# Designing a minibinder for a bacterial ABM domain-containing protein

Target, an ABM domain-containing protein: MIIVLATVESTTEDINNLHQAIVDMQTATIETEPGNISYTFTTEIANPSTMHIVEKWQSMDALKEHFTTPHMAAFQKAMAGYPPKSMDVKLYEVAQELPFPEM

Starting binder: MKKDKLSEDEIIILIIQIIQFIFQIMYPVRQAIKEEPEEIEGENEDDDDDDDEREEEAEELEEEYQELRDIAFYATQILQIIMILLLD

This is the structural model for those sequences.
């Protein structure tokens, strides 16, 4: 299992202009990519110009296929119209998911 | 001695980072186009030629940005194709 954590610095204006493209990207990823476990765009409550994107993928091959999709291409085209100030992406290979202790 | 060969996962990460860099360098360019210079305080009773010239310059900058955007998008698509071919 692969976890992707992206931090995107933008503006509220650009995020609002990207709103539909973000919804379309998220929806298409979840509905059409069997290798996707979860895919979520969020903004910080205290700083809504900062997005955190949280992704879970079954494998690196699933993540590779994600980058080849038509909805990825459409999203990248939309992002080019409203480029972020900065973007940081970290990938993590999960060794094991630990159980939460009982209370 | 271990070689400096990149693994498939390292190549994928590198391609993602190049794509991110392409988008980040576009931000200052877009801001330069979006920010208008401070207008000269005073009457804009002057001729329409100055307004037309400013509009033509703005349209040219917008067209140049759109071309840059298209080039950046095609570069990301080429990198994704390379990713598929190298990993298969």

All structures and outcomes here are computed predictions, not laboratory measurements.

## The binder's helices and N-terminal loop

Q: Trial 1 changes Leu79 to Phe in binder helix 2. What happens?

A: The substitution is predicted to be harmless. Neither version has a reliably modelled binding position, so the ring cannot be judged by its contacts. The starting design remains the current lead.

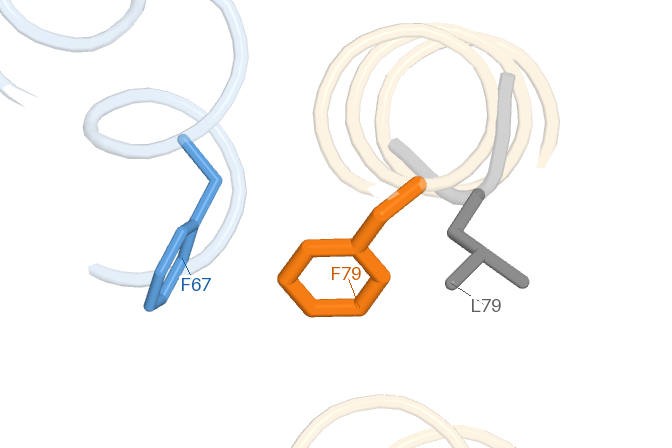
Leu79 to Phe near target Phe67, with the old side chain gray, the new one orange and the target blue. Only one of the repeated predictions is pictured each time, with dashes for its possible hydrogen bonds; only those that persist from model to model count as bonds in the text.

Q: What follows from Gln24 to Thr and Tyr27 to Ile, both in helix 1, in trial 2?

A: The pair is predicted to weaken binding and is dropped. Docking stays uncertain, leaving no contacts to explain why.

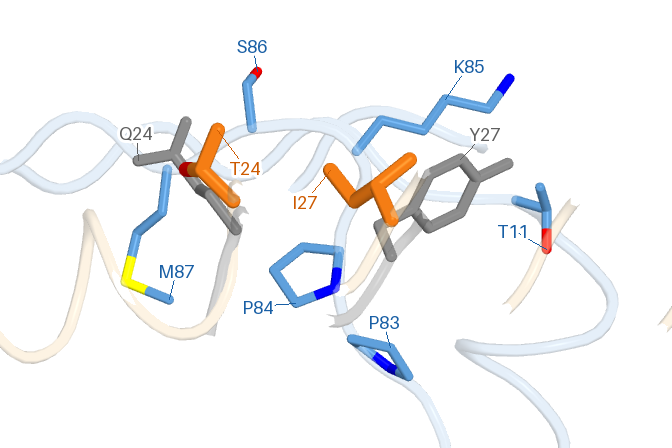
Gln24 to Thr and Tyr27 to Ile, with target Thr11 and Pro83 through Met87.

Q: Trial 3 combines Tyr27 to Met with Arg69 to Val in helix 2. How does it fare?

A: It is predicted to be harmful and is discarded. An aromatic ring and a positive charge go together, and without a settled complex neither loss can be blamed.

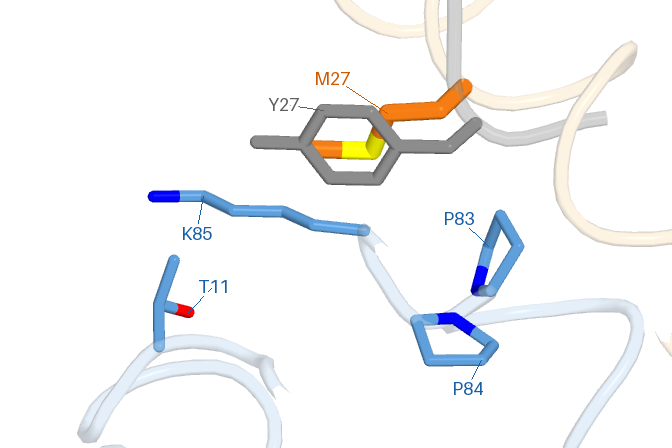
Tyr27 to Met, with target Thr11, Pro83, Pro84 and Lys85.

Q: Does Leu6 to Arg, in the N-terminal loop, matter in trial 4?

A: The added charge is predicted to be harmless. The binder's placement is still unresolved, and Leu6 stays.

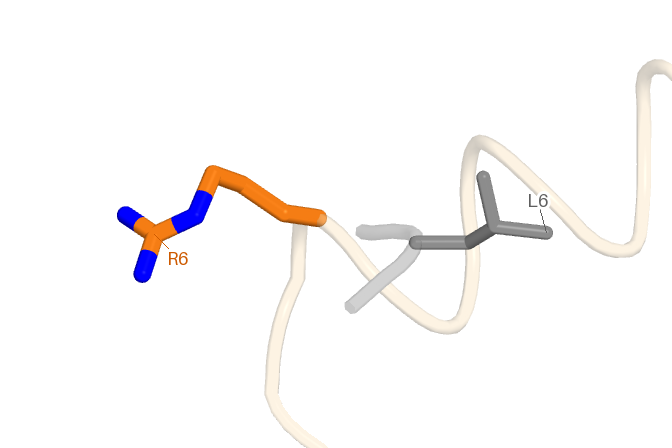
Leu6 to Arg, with the old binder laid onto the new pose and no target residue close enough to draw.

## The middle of helix 1

Q: Trial 5 changes Gln20 to Gly. What is the effect?

A: It is predicted to strengthen binding, and this design becomes the current lead. A credible complex appears, with Gly20 just grazing the target's Met87. Removing the side chain may let the helix approach that target strand more closely.

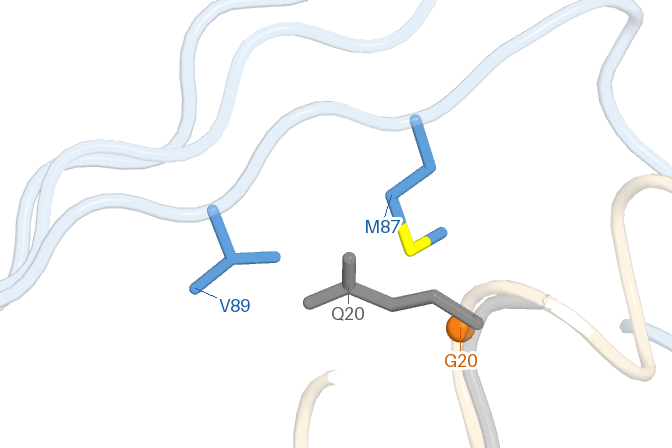
Gln20 to Gly, with target Met87 and Val89.

Q: How does Tyr27 to Met do on its own in trial 6?

A: It is predicted to weaken binding greatly, so Tyr27 stays. The tyrosine rests against the target's Pro83, Pro84 and Lys85, whereas methionine leaves the docking uncertain. A flat ring probably suits this proline-rich surface better than a flexible chain.

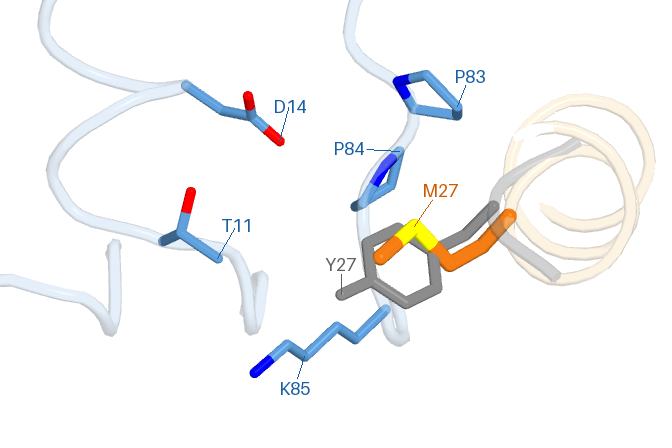
Tyr27 to Met, with target Thr11, Asp14, Pro83, Pro84 and Lys85.

## Helix 2 and its neighbors on helix 1

Q: Trial 7 pairs Val29 to Ile in helix 1 with Phe73 to Glu in helix 2. What results?

A: The pair is predicted to be helpful, and both carry forward. Phe73 lay against the target's Ala73, Gln76 and Lys77, while Glu73 forms a salt bridge with that lysine. Residue 29 has no lasting target contact either way, so charge pairing is the likelier cause, though it is not isolated. Helix 1 also resettles, with Ile16 moving from target Leu63 to Val89 and Phe23 gaining target Pro83.

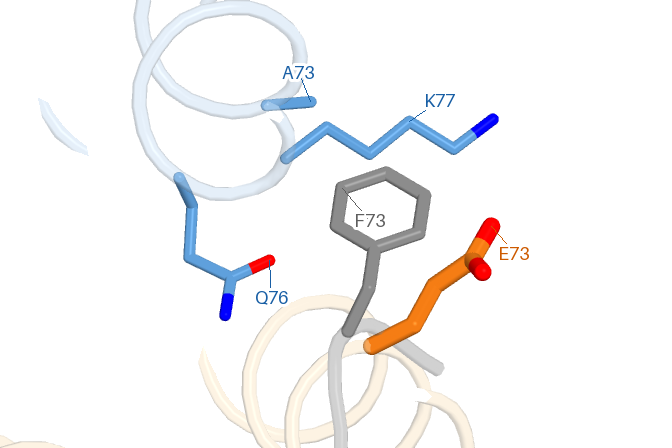
Phe73 to Glu, with target Ala73, Gln76 and Lys77.

Q: What does Tyr65 to Asn, in helix 2, do in trial 8?

A: It is predicted to be very harmful and is rejected. Tyr65 hydrogen-bonds to the backbone of target Ala80 and leans on target Pro83. Asparagine is probably too short to reach them, and no reliable complex remains.

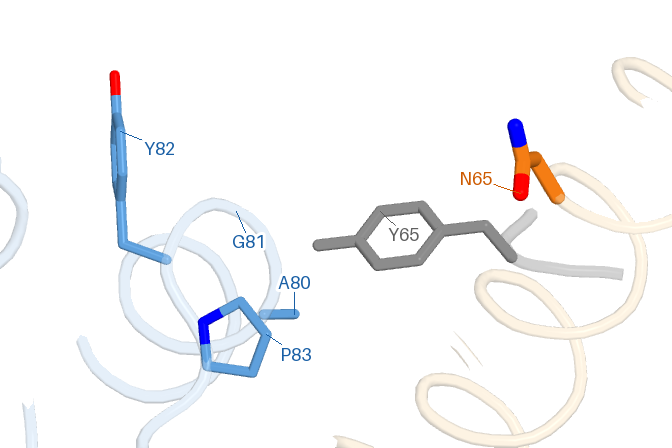
Tyr65 to Asn, laid onto the earlier design's pose, with target Ala80 through Pro83.

Q: And Tyr65 to Met together with Glu73 to Asp, in trial 9?

A: These are predicted to be harmless, and the current lead is unchanged. Met65 loses the hydrogen bond and only brushes target Pro83. The shorter Asp73 loses the salt bridge, lightly touching target Gln76 and Lys77. Neither bond seems indispensable, and the contacts do not explain why losing both costs so little.

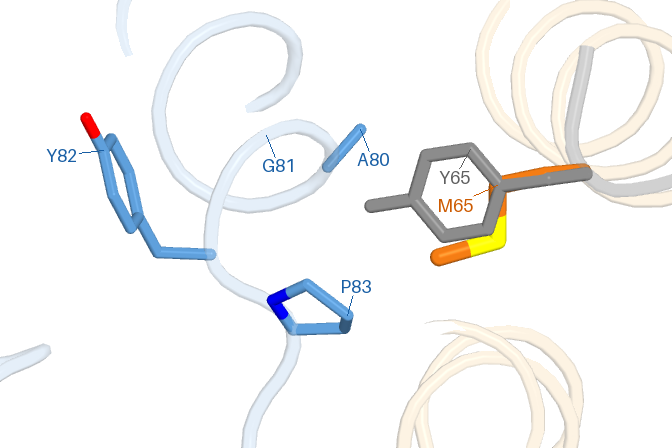
Tyr65 to Met, with target Ala80 through Pro83.

Q: Trial 10 makes Lys5 to Leu in the N-terminal loop and Met26 to Ile in helix 1. What is the outcome?

A: Binding is predicted to weaken sharply, and neither is kept. The complex becomes uncertain. Lys5 had no persistent target contact, while Met26 sat against target Ala80 and Pro83. A poor fit of the shorter, branched isoleucine is plausible, but it was not tested alone.

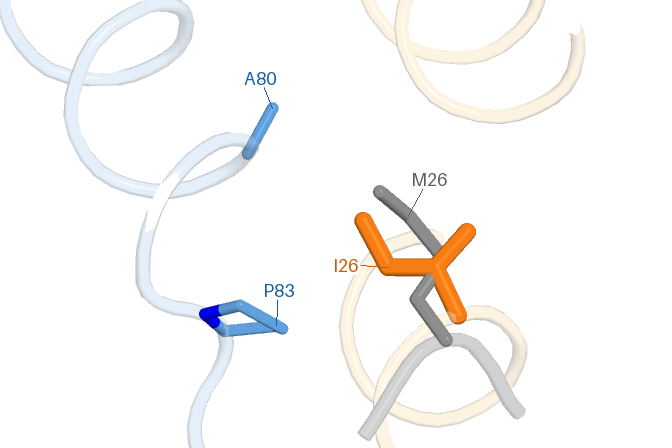
Met26 to Ile, with target Ala80 and Pro83.

Q: How do Tyr65 to Arg and Arg69 to Asn perform in trial 11?

A: Together they are predicted to be harmful and are set aside. Arg65 keeps none of tyrosine's contacts, while Asn69 still meets target Ala80. Helix 1 shifts back toward its earlier arrangement, and binder Arg30 loses its salt bridge with target Asp14. A second positive charge near Arg30 may be unwelcome, though either substitution could contribute.

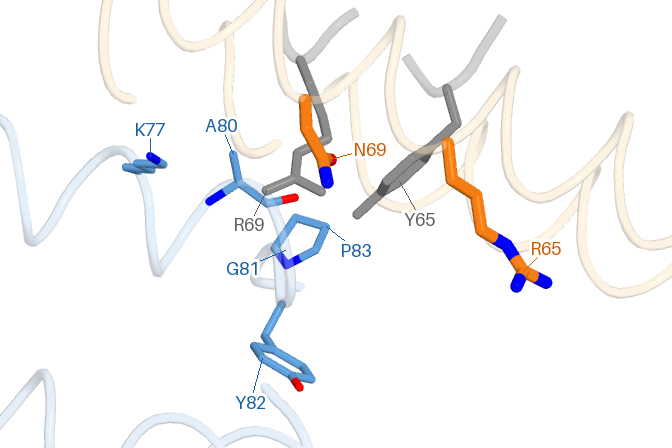
Tyr65 to Arg and Arg69 to Asn, with target Lys77 and Ala80 through Pro83.

## Around the target's Phe67 and its 76 to 87 stretch

Q: Trial 12 changes Phe23 to Leu in helix 1. What happens?

A: Leucine is predicted to weaken binding, so Phe23 stays. The ring covers target Met79, Ala80, Pro83 and Pro84. Leucine misses Pro83, and although binder Tyr27 picks up that contact, the smaller side chain probably fills the site less well.

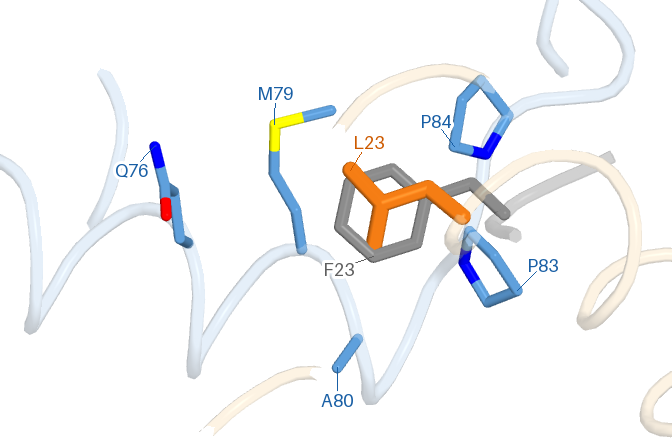
Phe23 to Leu, with target Gln76, Met79, Ala80, Pro83 and Pro84.

Q: What about Phe23 to Asn in trial 13?

A: This is predicted to be severely harmful and is dropped. The binder no longer docks convincingly. A small polar amide is likely a poor partner for the nonpolar patch that phenylalanine covered.

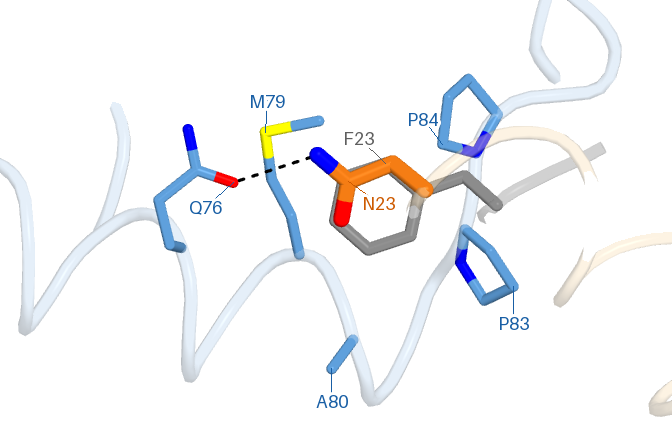
Phe23 to Asn, with target Gln76, Met79, Ala80, Pro83 and Pro84.

Q: Trial 14 combines Tyr27 to His with Leu79 to Phe. How do they fare?

A: They are predicted to strengthen binding, and both enter the current lead. His27 gives up target Thr11, stays against Pro84 and Lys85, and adds a hydrogen bond to the Pro83 backbone. Phe79 meets target Phe67, as leucine did. The new bond or ring-to-ring packing could be responsible, and this trial cannot separate them.

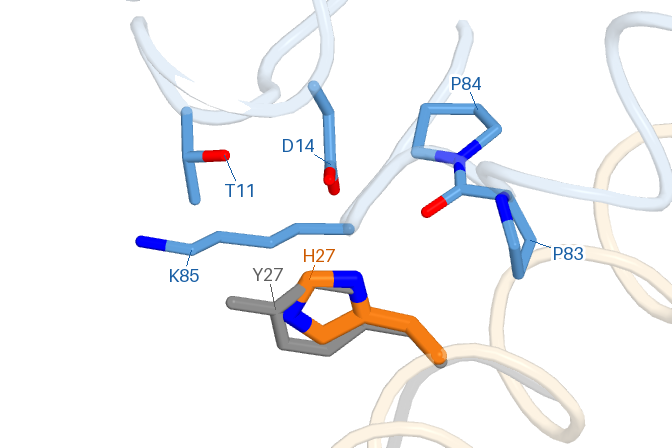
Tyr27 to His, with target Thr11, Asp14, Pro83, Pro84 and Lys85.

Q: What comes of Ala72 to Gly and Phe79 to Tyr, both in helix 2, in trial 15?

A: The pair is predicted to be very harmful and is discarded. Ala72 only skimmed target Gln76, and Phe79 lay against target Phe67. The variant has no dependable placement. Glycine may loosen this helix, or tyrosine's hydroxyl may be buried without a partner.

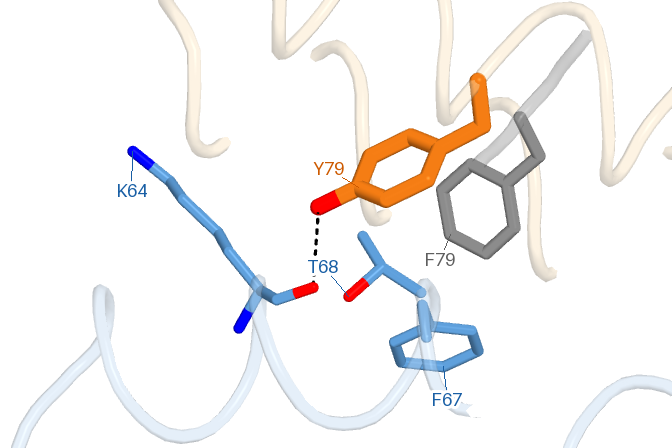
Phe79 to Tyr, with target Lys64, Phe67 and Thr68.

Q: Trial 16 makes Phe23 to Trp and Gln24 to His. What is their effect?

A: They are predicted to be harmless, and the current lead stands. Trp23 keeps target Met79, Pro83 and Pro84, trading Gln76 and Ala80 for Met87. Residue 24 swaps contact with target Ser86 for a hydrogen bond to the Lys85 backbone, and binder Thr76 gains one to target Gln76. Gains and losses appear to balance.

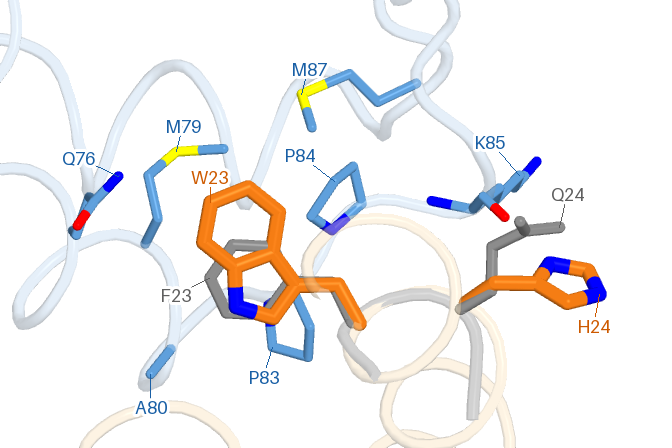
Phe23 to Trp and Gln24 to His, with target residues including Met79, Pro83, Pro84, Lys85 and Met87.

Q: How does Ala72 to His do in trial 17?

A: It is predicted to be helpful and is kept. Where alanine hardly reached target Gln76, histidine hydrogen-bonds to it and packs against both it and Ala80. Binder Arg69 also gains a hydrogen bond to the backbone of target Lys77. These gains apparently outweigh the contacts lost by binder Phe23 (target Gln76 and Ala80) and Ile13 (target Val89).

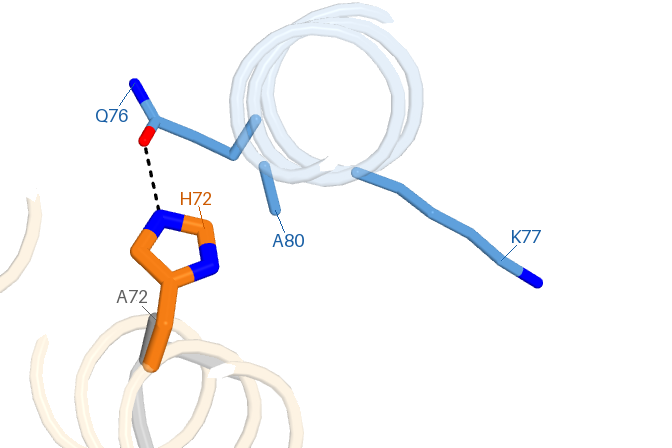
Ala72 to His, with target Gln76, Lys77 and Ala80.

## What this target wants from a binder

The best design overall carries Gly20, His27, Ile29, His72, Glu73 and Phe79. It has a confidently modelled interface and is predicted to bind far better than the start.

Final binder: MKKDKLSEDEIIILIIQIIGFIFQIMHPIRQAIKEEPEEIEGENEDDDDDDDEREEEAEELEEEYQELRDIHEYATQIFQIIMILLLD

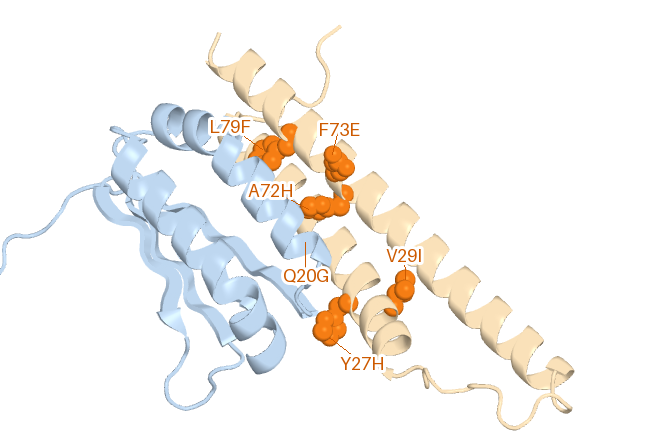
The final complex, target pale blue and binder pale orange, with side chains that differ from the start as orange spheres.

The predictions favor covering the target's Met79 to Lys85 stretch with an aromatic ring at binder position 23, Met26, and a ring at 27, ideally one able to hydrogen-bond like histidine. Tyr65 flanks this patch, though methionine is tolerated alongside Asp73. The models also favor glycine at 20 near the target strand, histidine at 72 facing target Gln76, and a nonpolar side chain at 79 against target Phe67. Glu73 arrived in a helpful pair, but its salt bridge is absent from the final model.

Other contacts were never varied. Binder Glu8, Arg30 and Lys34 pair with target Lys64, Asp14 and Glu13, respectively. Binder Ile12, Ile13 and Ile16 meet target Met60, Leu91 and Val89, while the end of helix 2 lies along the target's Asp61 to Thr69 stretch.

The predictions argue against smaller or polar residues at binder position 23, methionine at 27 and asparagine at 65. Ile26, Arg65, Gly72 and Tyr79 also warrant caution, although each was predicted to be harmful only as part of a pair.